# Mutating a nanobody against Caenorhabditis elegans R07B1.6

The target is the uncharacterized protein R07B1.6: MHLFFAHILAVSIVVRITDSCAATSGTTTTTIAPTTCTTCTTDLIGIVTGNDGDMTPTSAITADANGCSVITYTCERTPVVATDVVLITFYSDSQNPTDVGTENGVGTANVVMNCVNGQWVKEGIVINDVECQIIT

The starting nanobody, numbered sequentially along its chain, is: QVQLQESGGGLVQAGGSLRLSCAASGYLSGINFMAWYRQAPGKEREFVAAIFSDGEILYADSVKGRFTISRDNAKNTVYLQMNSLKPEDTAVYYCAAHRLRYGGFISYWGQGTQVTVSS

All structures and outcomes here come from computation, not from experiment.

## 1. Positions 56 and 101

Binding is first examined for the variant with Glu56 to Asp and Arg101 to Leu, and the prediction is a loss relative to the starting template. In CDR2, Glu56 hydrogen-bonds to target Asn104, while Arg101 in CDR3 only grazes target Tyr91. The variant has no reliable modelled pose, so neither mutation can be singled out.

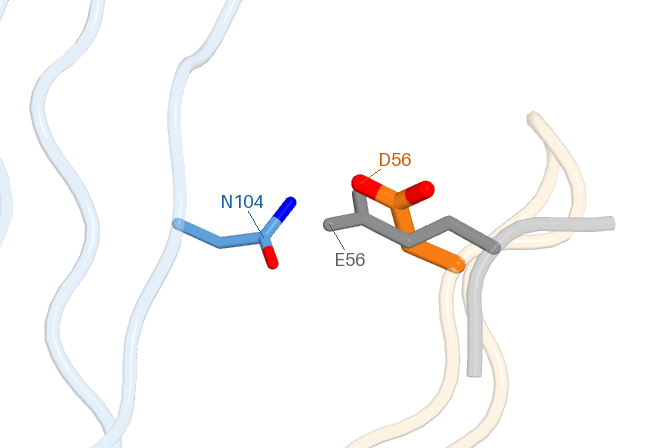
Glu56 to Asp beside target Asn104, with the old side chain gray, the new one orange and the target blue. Each close-up shows one of several predicted models, with close polar atoms joined by dashes; the text counts only contacts that most of the models share.

## 2. Positions 52 and 104

Phe52 to Thr with Gly104 to Tyr appears to impair predicted binding severely. Phe52 in CDR2 rests against target Leu87 and Asn104, and Gly104 in CDR3 skims target Asn51, Glu131 and Gln133. No dependable complex emerges; lost aromatic packing, added bulk or both could be responsible.

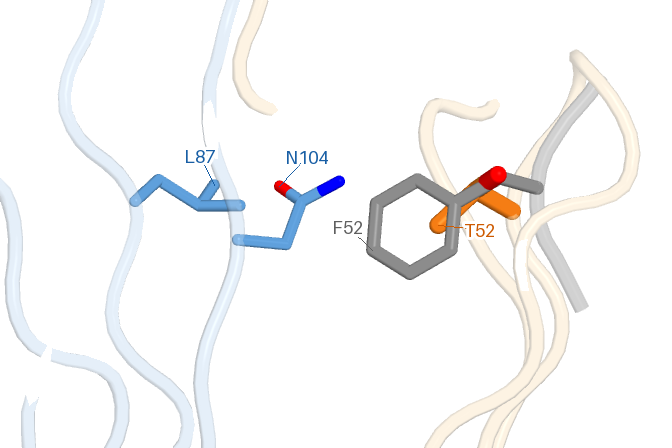
Phe52 to Thr beside target Leu87 and Asn104.

## 3. Position 102

Evaluating Tyr102 to Ser suggests essentially unchanged predicted binding, so the template stays. This CDR3 tyrosine hydrogen-bonds to the backbone of target Ser94 and leans on Pro97. Serine loses the bond but touches target Gln95 and Pro97, and new contacts elsewhere may compensate.

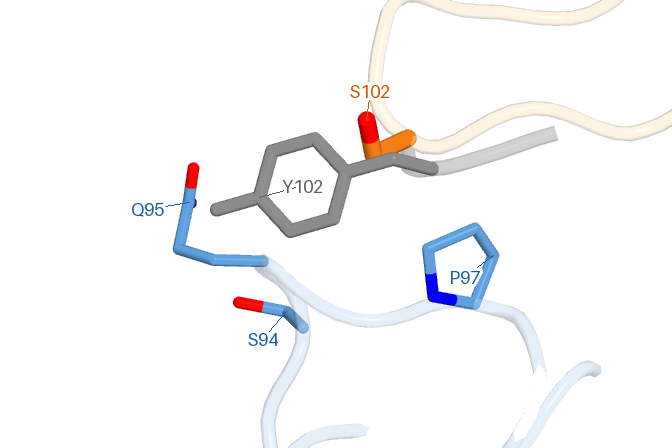
Tyr102 to Ser beside target Ser94, Gln95 and Pro97.

## 4. Position 102

Were the binder to take on Tyr102 to Arg, little change in binding would be expected. Arginine lies against target Gln95 and bonds to its backbone instead of that of Ser94. One backbone partner seems as good as the other, and the mutation is not kept.

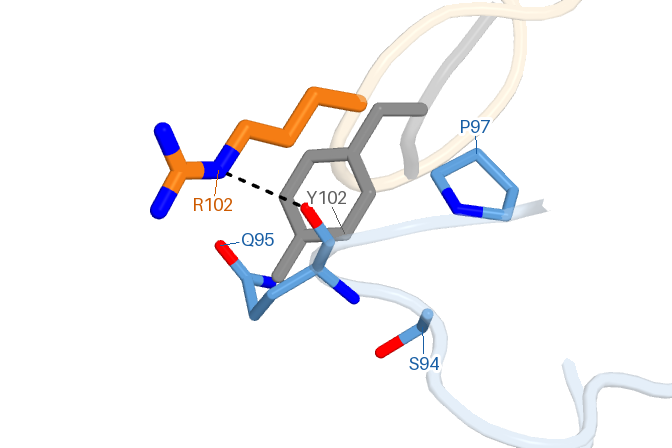
Tyr102 to Arg beside target Ser94, Gln95 and Pro97.

## 5. Positions 101 and 102

For Arg101 to Leu with Tyr102 to Arg, the binding prediction is parity with the template, which stays. Leu101 finds no lasting partner, while Arg102 bonds to the backbone of target Gln95 and contacts Asn96 and Pro97. Neither original side chain seems essential.

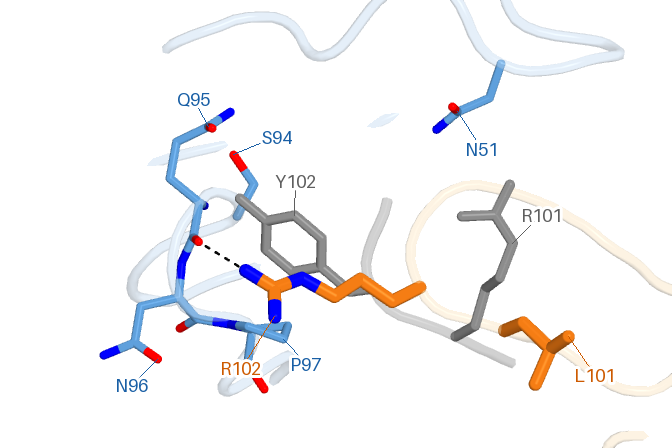
Arg101 to Leu and Tyr102 to Arg near target Asn51 and Ser94 through Pro97.

## 6. Position 103

Gly103 to Val appears to have little effect on predicted binding and is not kept. The glycine backbone hydrogen-bonds to target Asn51, whereas valine makes no persistent contact, and framework Phe47 also loses target Val106. The contacts do not explain why these losses are tolerated.

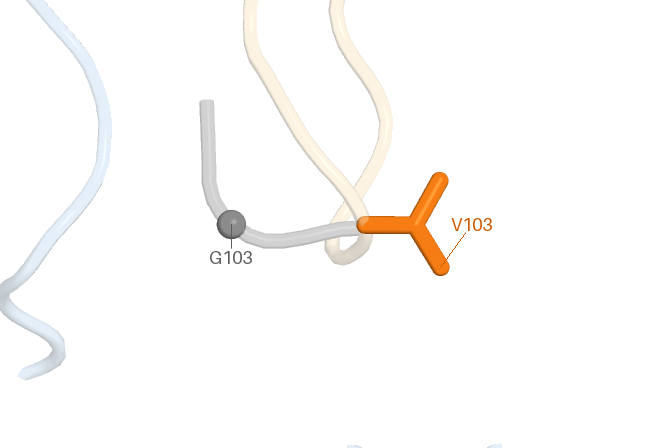
Gly103 to Val, with the old binder laid onto the new pose.

## 7. Positions 104 and 105

Modelling Gly104 to Arg with Phe105 to Tyr suggests better binding, and this variant becomes the template. Phe105 only brushes target Gln133, but Tyr105 settles against target Ile135. Arg104 itself just grazes target Asn51. Nearby, binder His98 gains contact with target Ile135, and the Gly103 backbone bonds to target Gln133. CDR3 seems to fit the target's last strand more closely, though the two mutations' shares cannot be separated here.

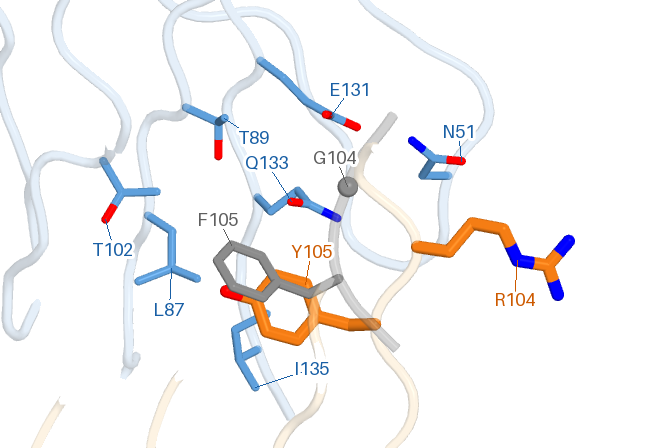
Gly104 to Arg and Phe105 to Tyr among target residues including Asn51, Gln133 and Ile135.

## 8. Position 98

Were the template to acquire His98 to Tyr, predicted binding would improve, so the mutation is carried forward. Both rings contact target Ile135, but tyrosine also meets the terminal Thr136 and hydrogen-bonds to its backbone. The longer CDR3 side chain plausibly reaches a polar partner while still covering the hydrophobic isoleucine.

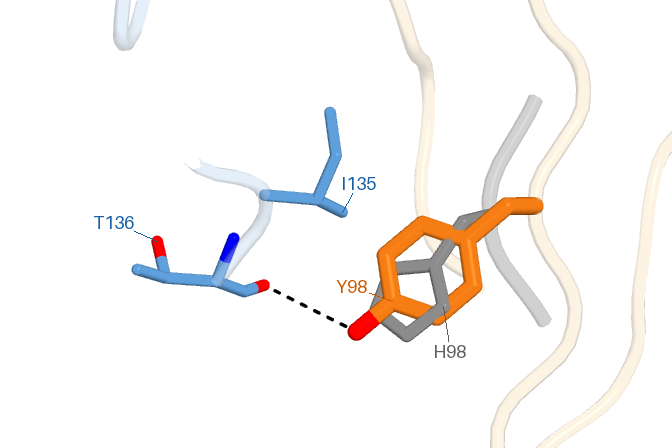
His98 to Tyr beside target Ile135 and Thr136.

## 9. Positions 52 and 105

Binding is next examined for Phe52 to Gln with Tyr105 to Phe, and the prediction is a large loss. In the current template, Tyr105 contacts target Asp52 and Ile135 and hydrogen-bonds to both the backbone and side chain of Thr136. Phenylalanine lacks the hydroxyl, and Gln52 offers no ring to target Leu87 and Asn104. Either could matter, as the variant cannot be placed reliably.

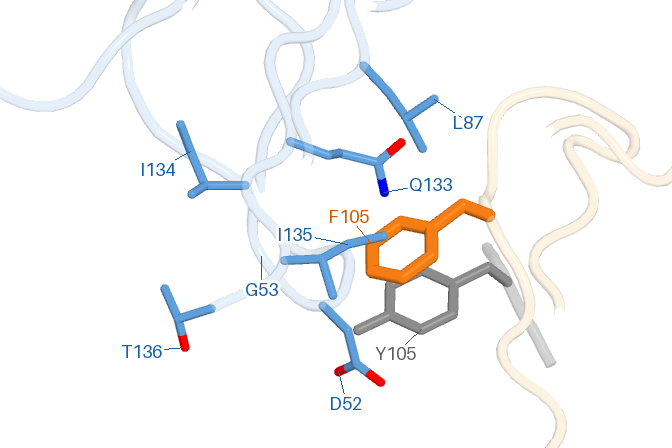
Tyr105 to Phe among target residues including Asp52, Ile135 and Thr136.

## 10. Position 58

Leu58 to Gln appears to weaken predicted binding greatly. This CDR2 leucine lies across target Asn104, Gly105 and Val106, and no convincing pose is found without it. A glycine leaves a strand's surface open, and a nonpolar side chain probably covers that patch better than an amide that needs hydrogen-bond partners.

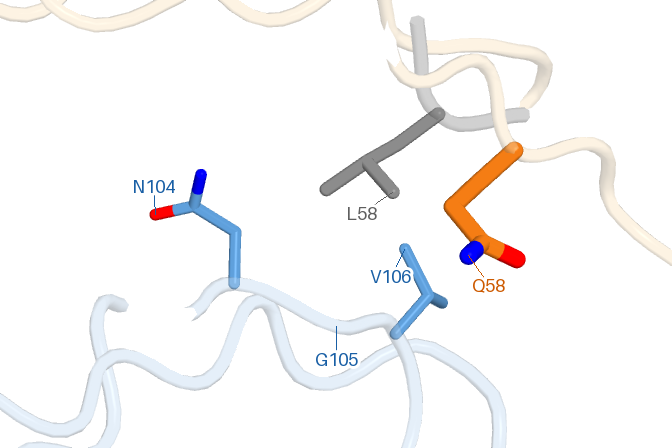
Leu58 to Gln beside target Asn104, Gly105 and Val106.

## 11. Position 52

Modelling Phe52 to Leu suggests far poorer binding. The ring's contact with target Leu87 and Asn104 gives way to an uncertain pose. This mutation isolates position 52 and implies that hydrophobicity alone is insufficient: the site probably needs a broad, flat surface, which threonine and glutamine also lack.

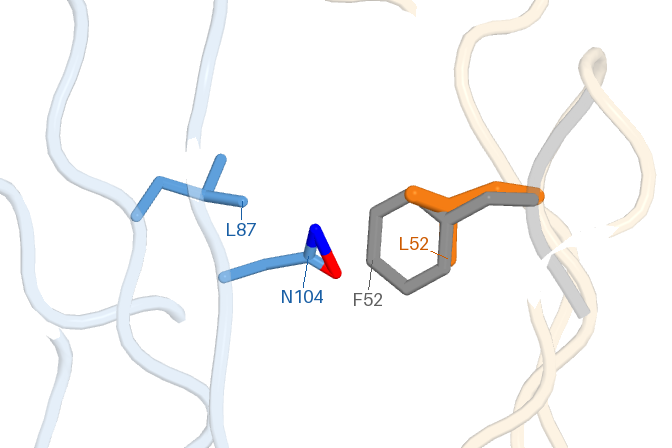
Phe52 to Leu beside target Leu87 and Asn104.

## 12. Position 56

Were the binder to take on Glu56 to Asp alone, a slight improvement in binding would be expected, and this variant becomes the template. Aspartate keeps the hydrogen bond to target Asn104, although binder Phe33 loses target Val85. The shorter side chain may give up less freedom on bonding. The loss in variant 1 therefore seems to depend on the accompanying mutation or the earlier template.

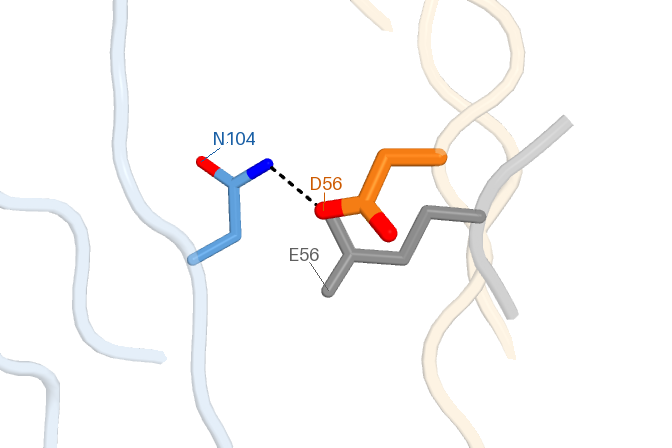
Glu56 to Asp beside target Asn104.

## 13. Position 105

For Tyr105 to Met, the computed result is a large loss of binding relative to the template. Methionine still touches target Ile135 but gives up Asp52 and the hydrogen bonds to Thr136. Binder Tyr98 loses that threonine too, and new bonds from binder Ser29 and Gly30 to target His2 do not make up the difference. The two tyrosines may hold the target's terminus cooperatively.

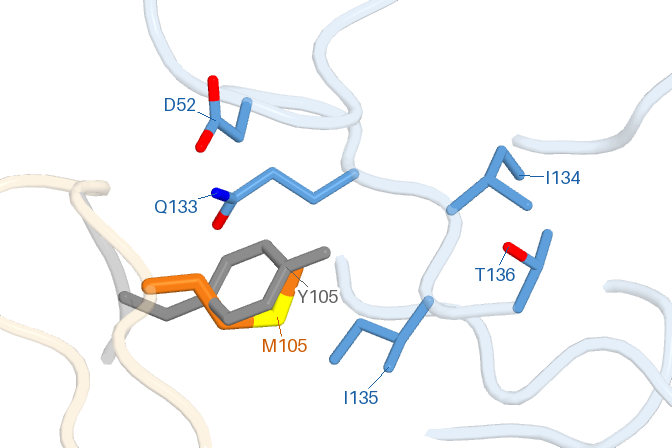
Tyr105 to Met beside target Asp52 and Gln133 through Thr136.

## 14. Position 104

Arg104 to Gln appears to leave predicted binding about the same, and arginine stays. Both residues only skim target Asn51, although the variant loses a bond that the template's Tyr102 backbone makes to it. A positive charge seems unnecessary here.

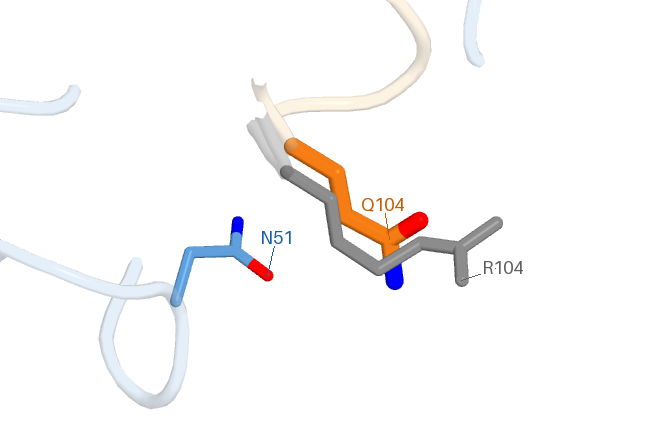
Arg104 to Gln beside target Asn51.

## 15. Positions 58 and 107

Modelling Leu58 to Gln with Ser107 to Thr suggests much poorer binding, with no trustworthy pose. Ser107 has only marginal contact with target Thr136, whereas Leu58 covers target Asn104 through Val106. Variant 10 makes the missing leucine the likely cause, and the effect of Thr107 remains unknown.

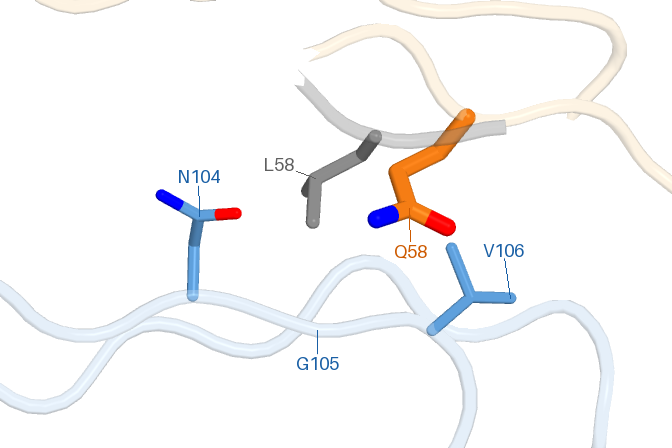
Leu58 to Gln beside target Asn104, Gly105 and Val106.

## 16. Position 104

Were the template to revert Arg104 to Gly, predicted binding would fall sharply. Neither residue does more than brush the target, so direct contacts do not explain this. Elsewhere, Asp56 loses its bond to target Asn104, Tyr102 its bond to target Asn51, and Tyr98 its packing against target Thr136. Since glutamine is tolerated, a reasonable inference is that glycine makes CDR3 too flexible to hold its present shape.

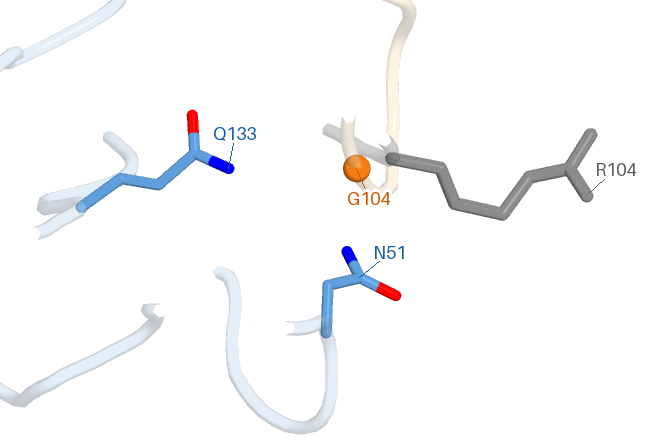
Arg104 to Gly beside target Asn51 and Gln133.

## 17. Position 33

Binding is examined for Phe33 to Leu, and the prediction is a large loss. The CDR1 ring rests on target Ile135, which leucine hardly reaches. Binder Asp56, Tyr98 and Tyr102 lose hydrogen bonds, while framework Glu46 and Phe47 gain contact with target Thr83. The smaller side chain may let the whole nanobody shift.

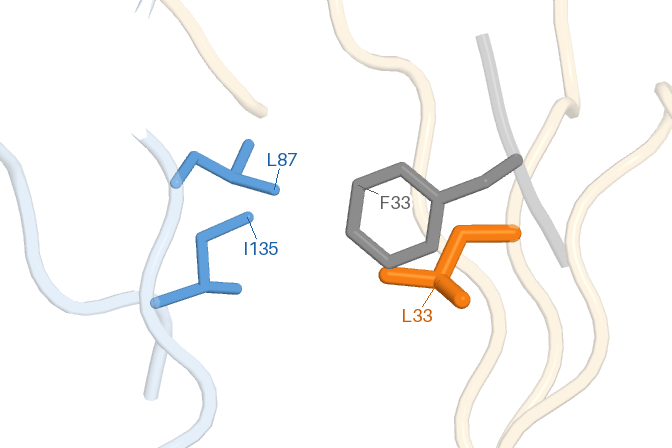
Phe33 to Leu beside target Leu87 and Ile135.

## 18. Positions 103 and 105

Gly103 to Thr with Tyr105 to Val appears to impair predicted binding heavily. Thr103 touches target Asn51 but lacks glycine's backbone bonds to Asn51 and Gln133. Val105 only grazes target Asp52, Gln133 and Ile135, and neither it nor Tyr98 holds target Thr136. Asp56 also loses its bond. The pattern resembles variant 13, though either mutation may contribute.

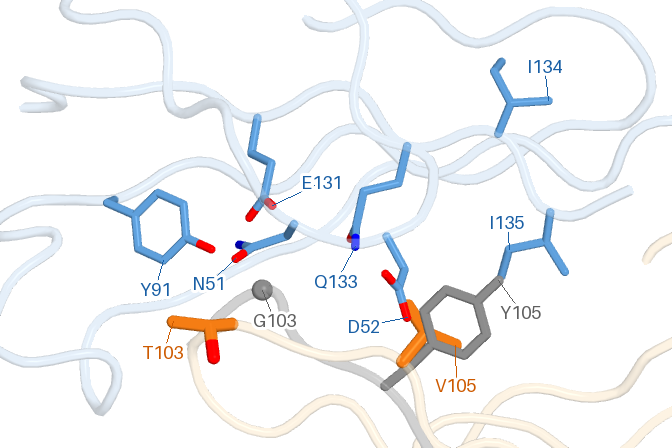
Gly103 to Thr and Tyr105 to Val among target residues including Asn51, Asp52, Gln133 and Ile135.

## The resulting design

The best design is variant 12, which carries Glu56 to Asp, His98 to Tyr, Gly104 to Arg and Phe105 to Tyr. It is predicted to bind far better than the start, with moderate confidence in the modelled interface.

Its sequence is: QVQLQESGGGLVQAGGSLRLSCAASGYLSGINFMAWYRQAPGKEREFVAAIFSDGDILYADSVKGRFTISRDNAKNTVYLQMNSLKPEDTAVYYCAAYRLRYGRYISYWGQGTQVTVSS

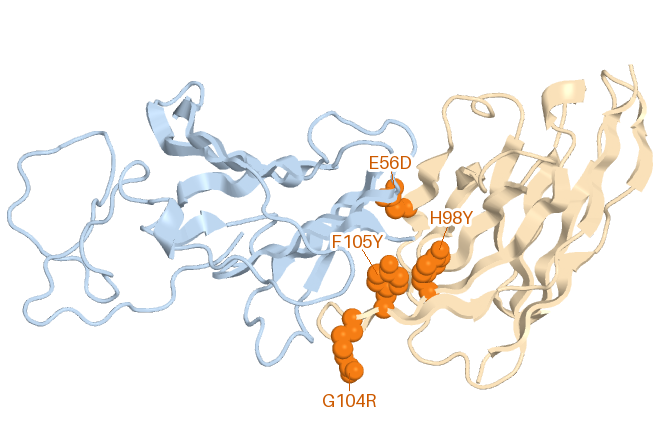
The final complex, with the target pale blue, the binder pale orange and the mutated side chains as orange spheres.

## What the target wants

The predictions favor a binder that covers two neighboring patches. Around target Ile135 and Thr136, they favor phenylalanine at binder position 33 and tyrosines at 98 and 105, which combine ring packing with hydrogen bonds to the terminus. Across target Val85, Leu87 and Asn104 through Val106, they favor aromatic Phe52, nonpolar Leu58 and a hydrogen-bond acceptor at 56, with aspartate slightly ahead of glutamate. Framework Phe47 also lies on this patch but is untested.

In CDR3, the backbone at 102 and 103 bonds to the target, while the side chains at 101 to 103 tolerate the changes tried on the starting template. Position 104 accepts arginine or glutamine. The predictions argue against glycine there, against a polar replacement for Leu58, and against trading the rings at 33, 52 or 105 for nonaromatic side chains, even hydrophobic ones.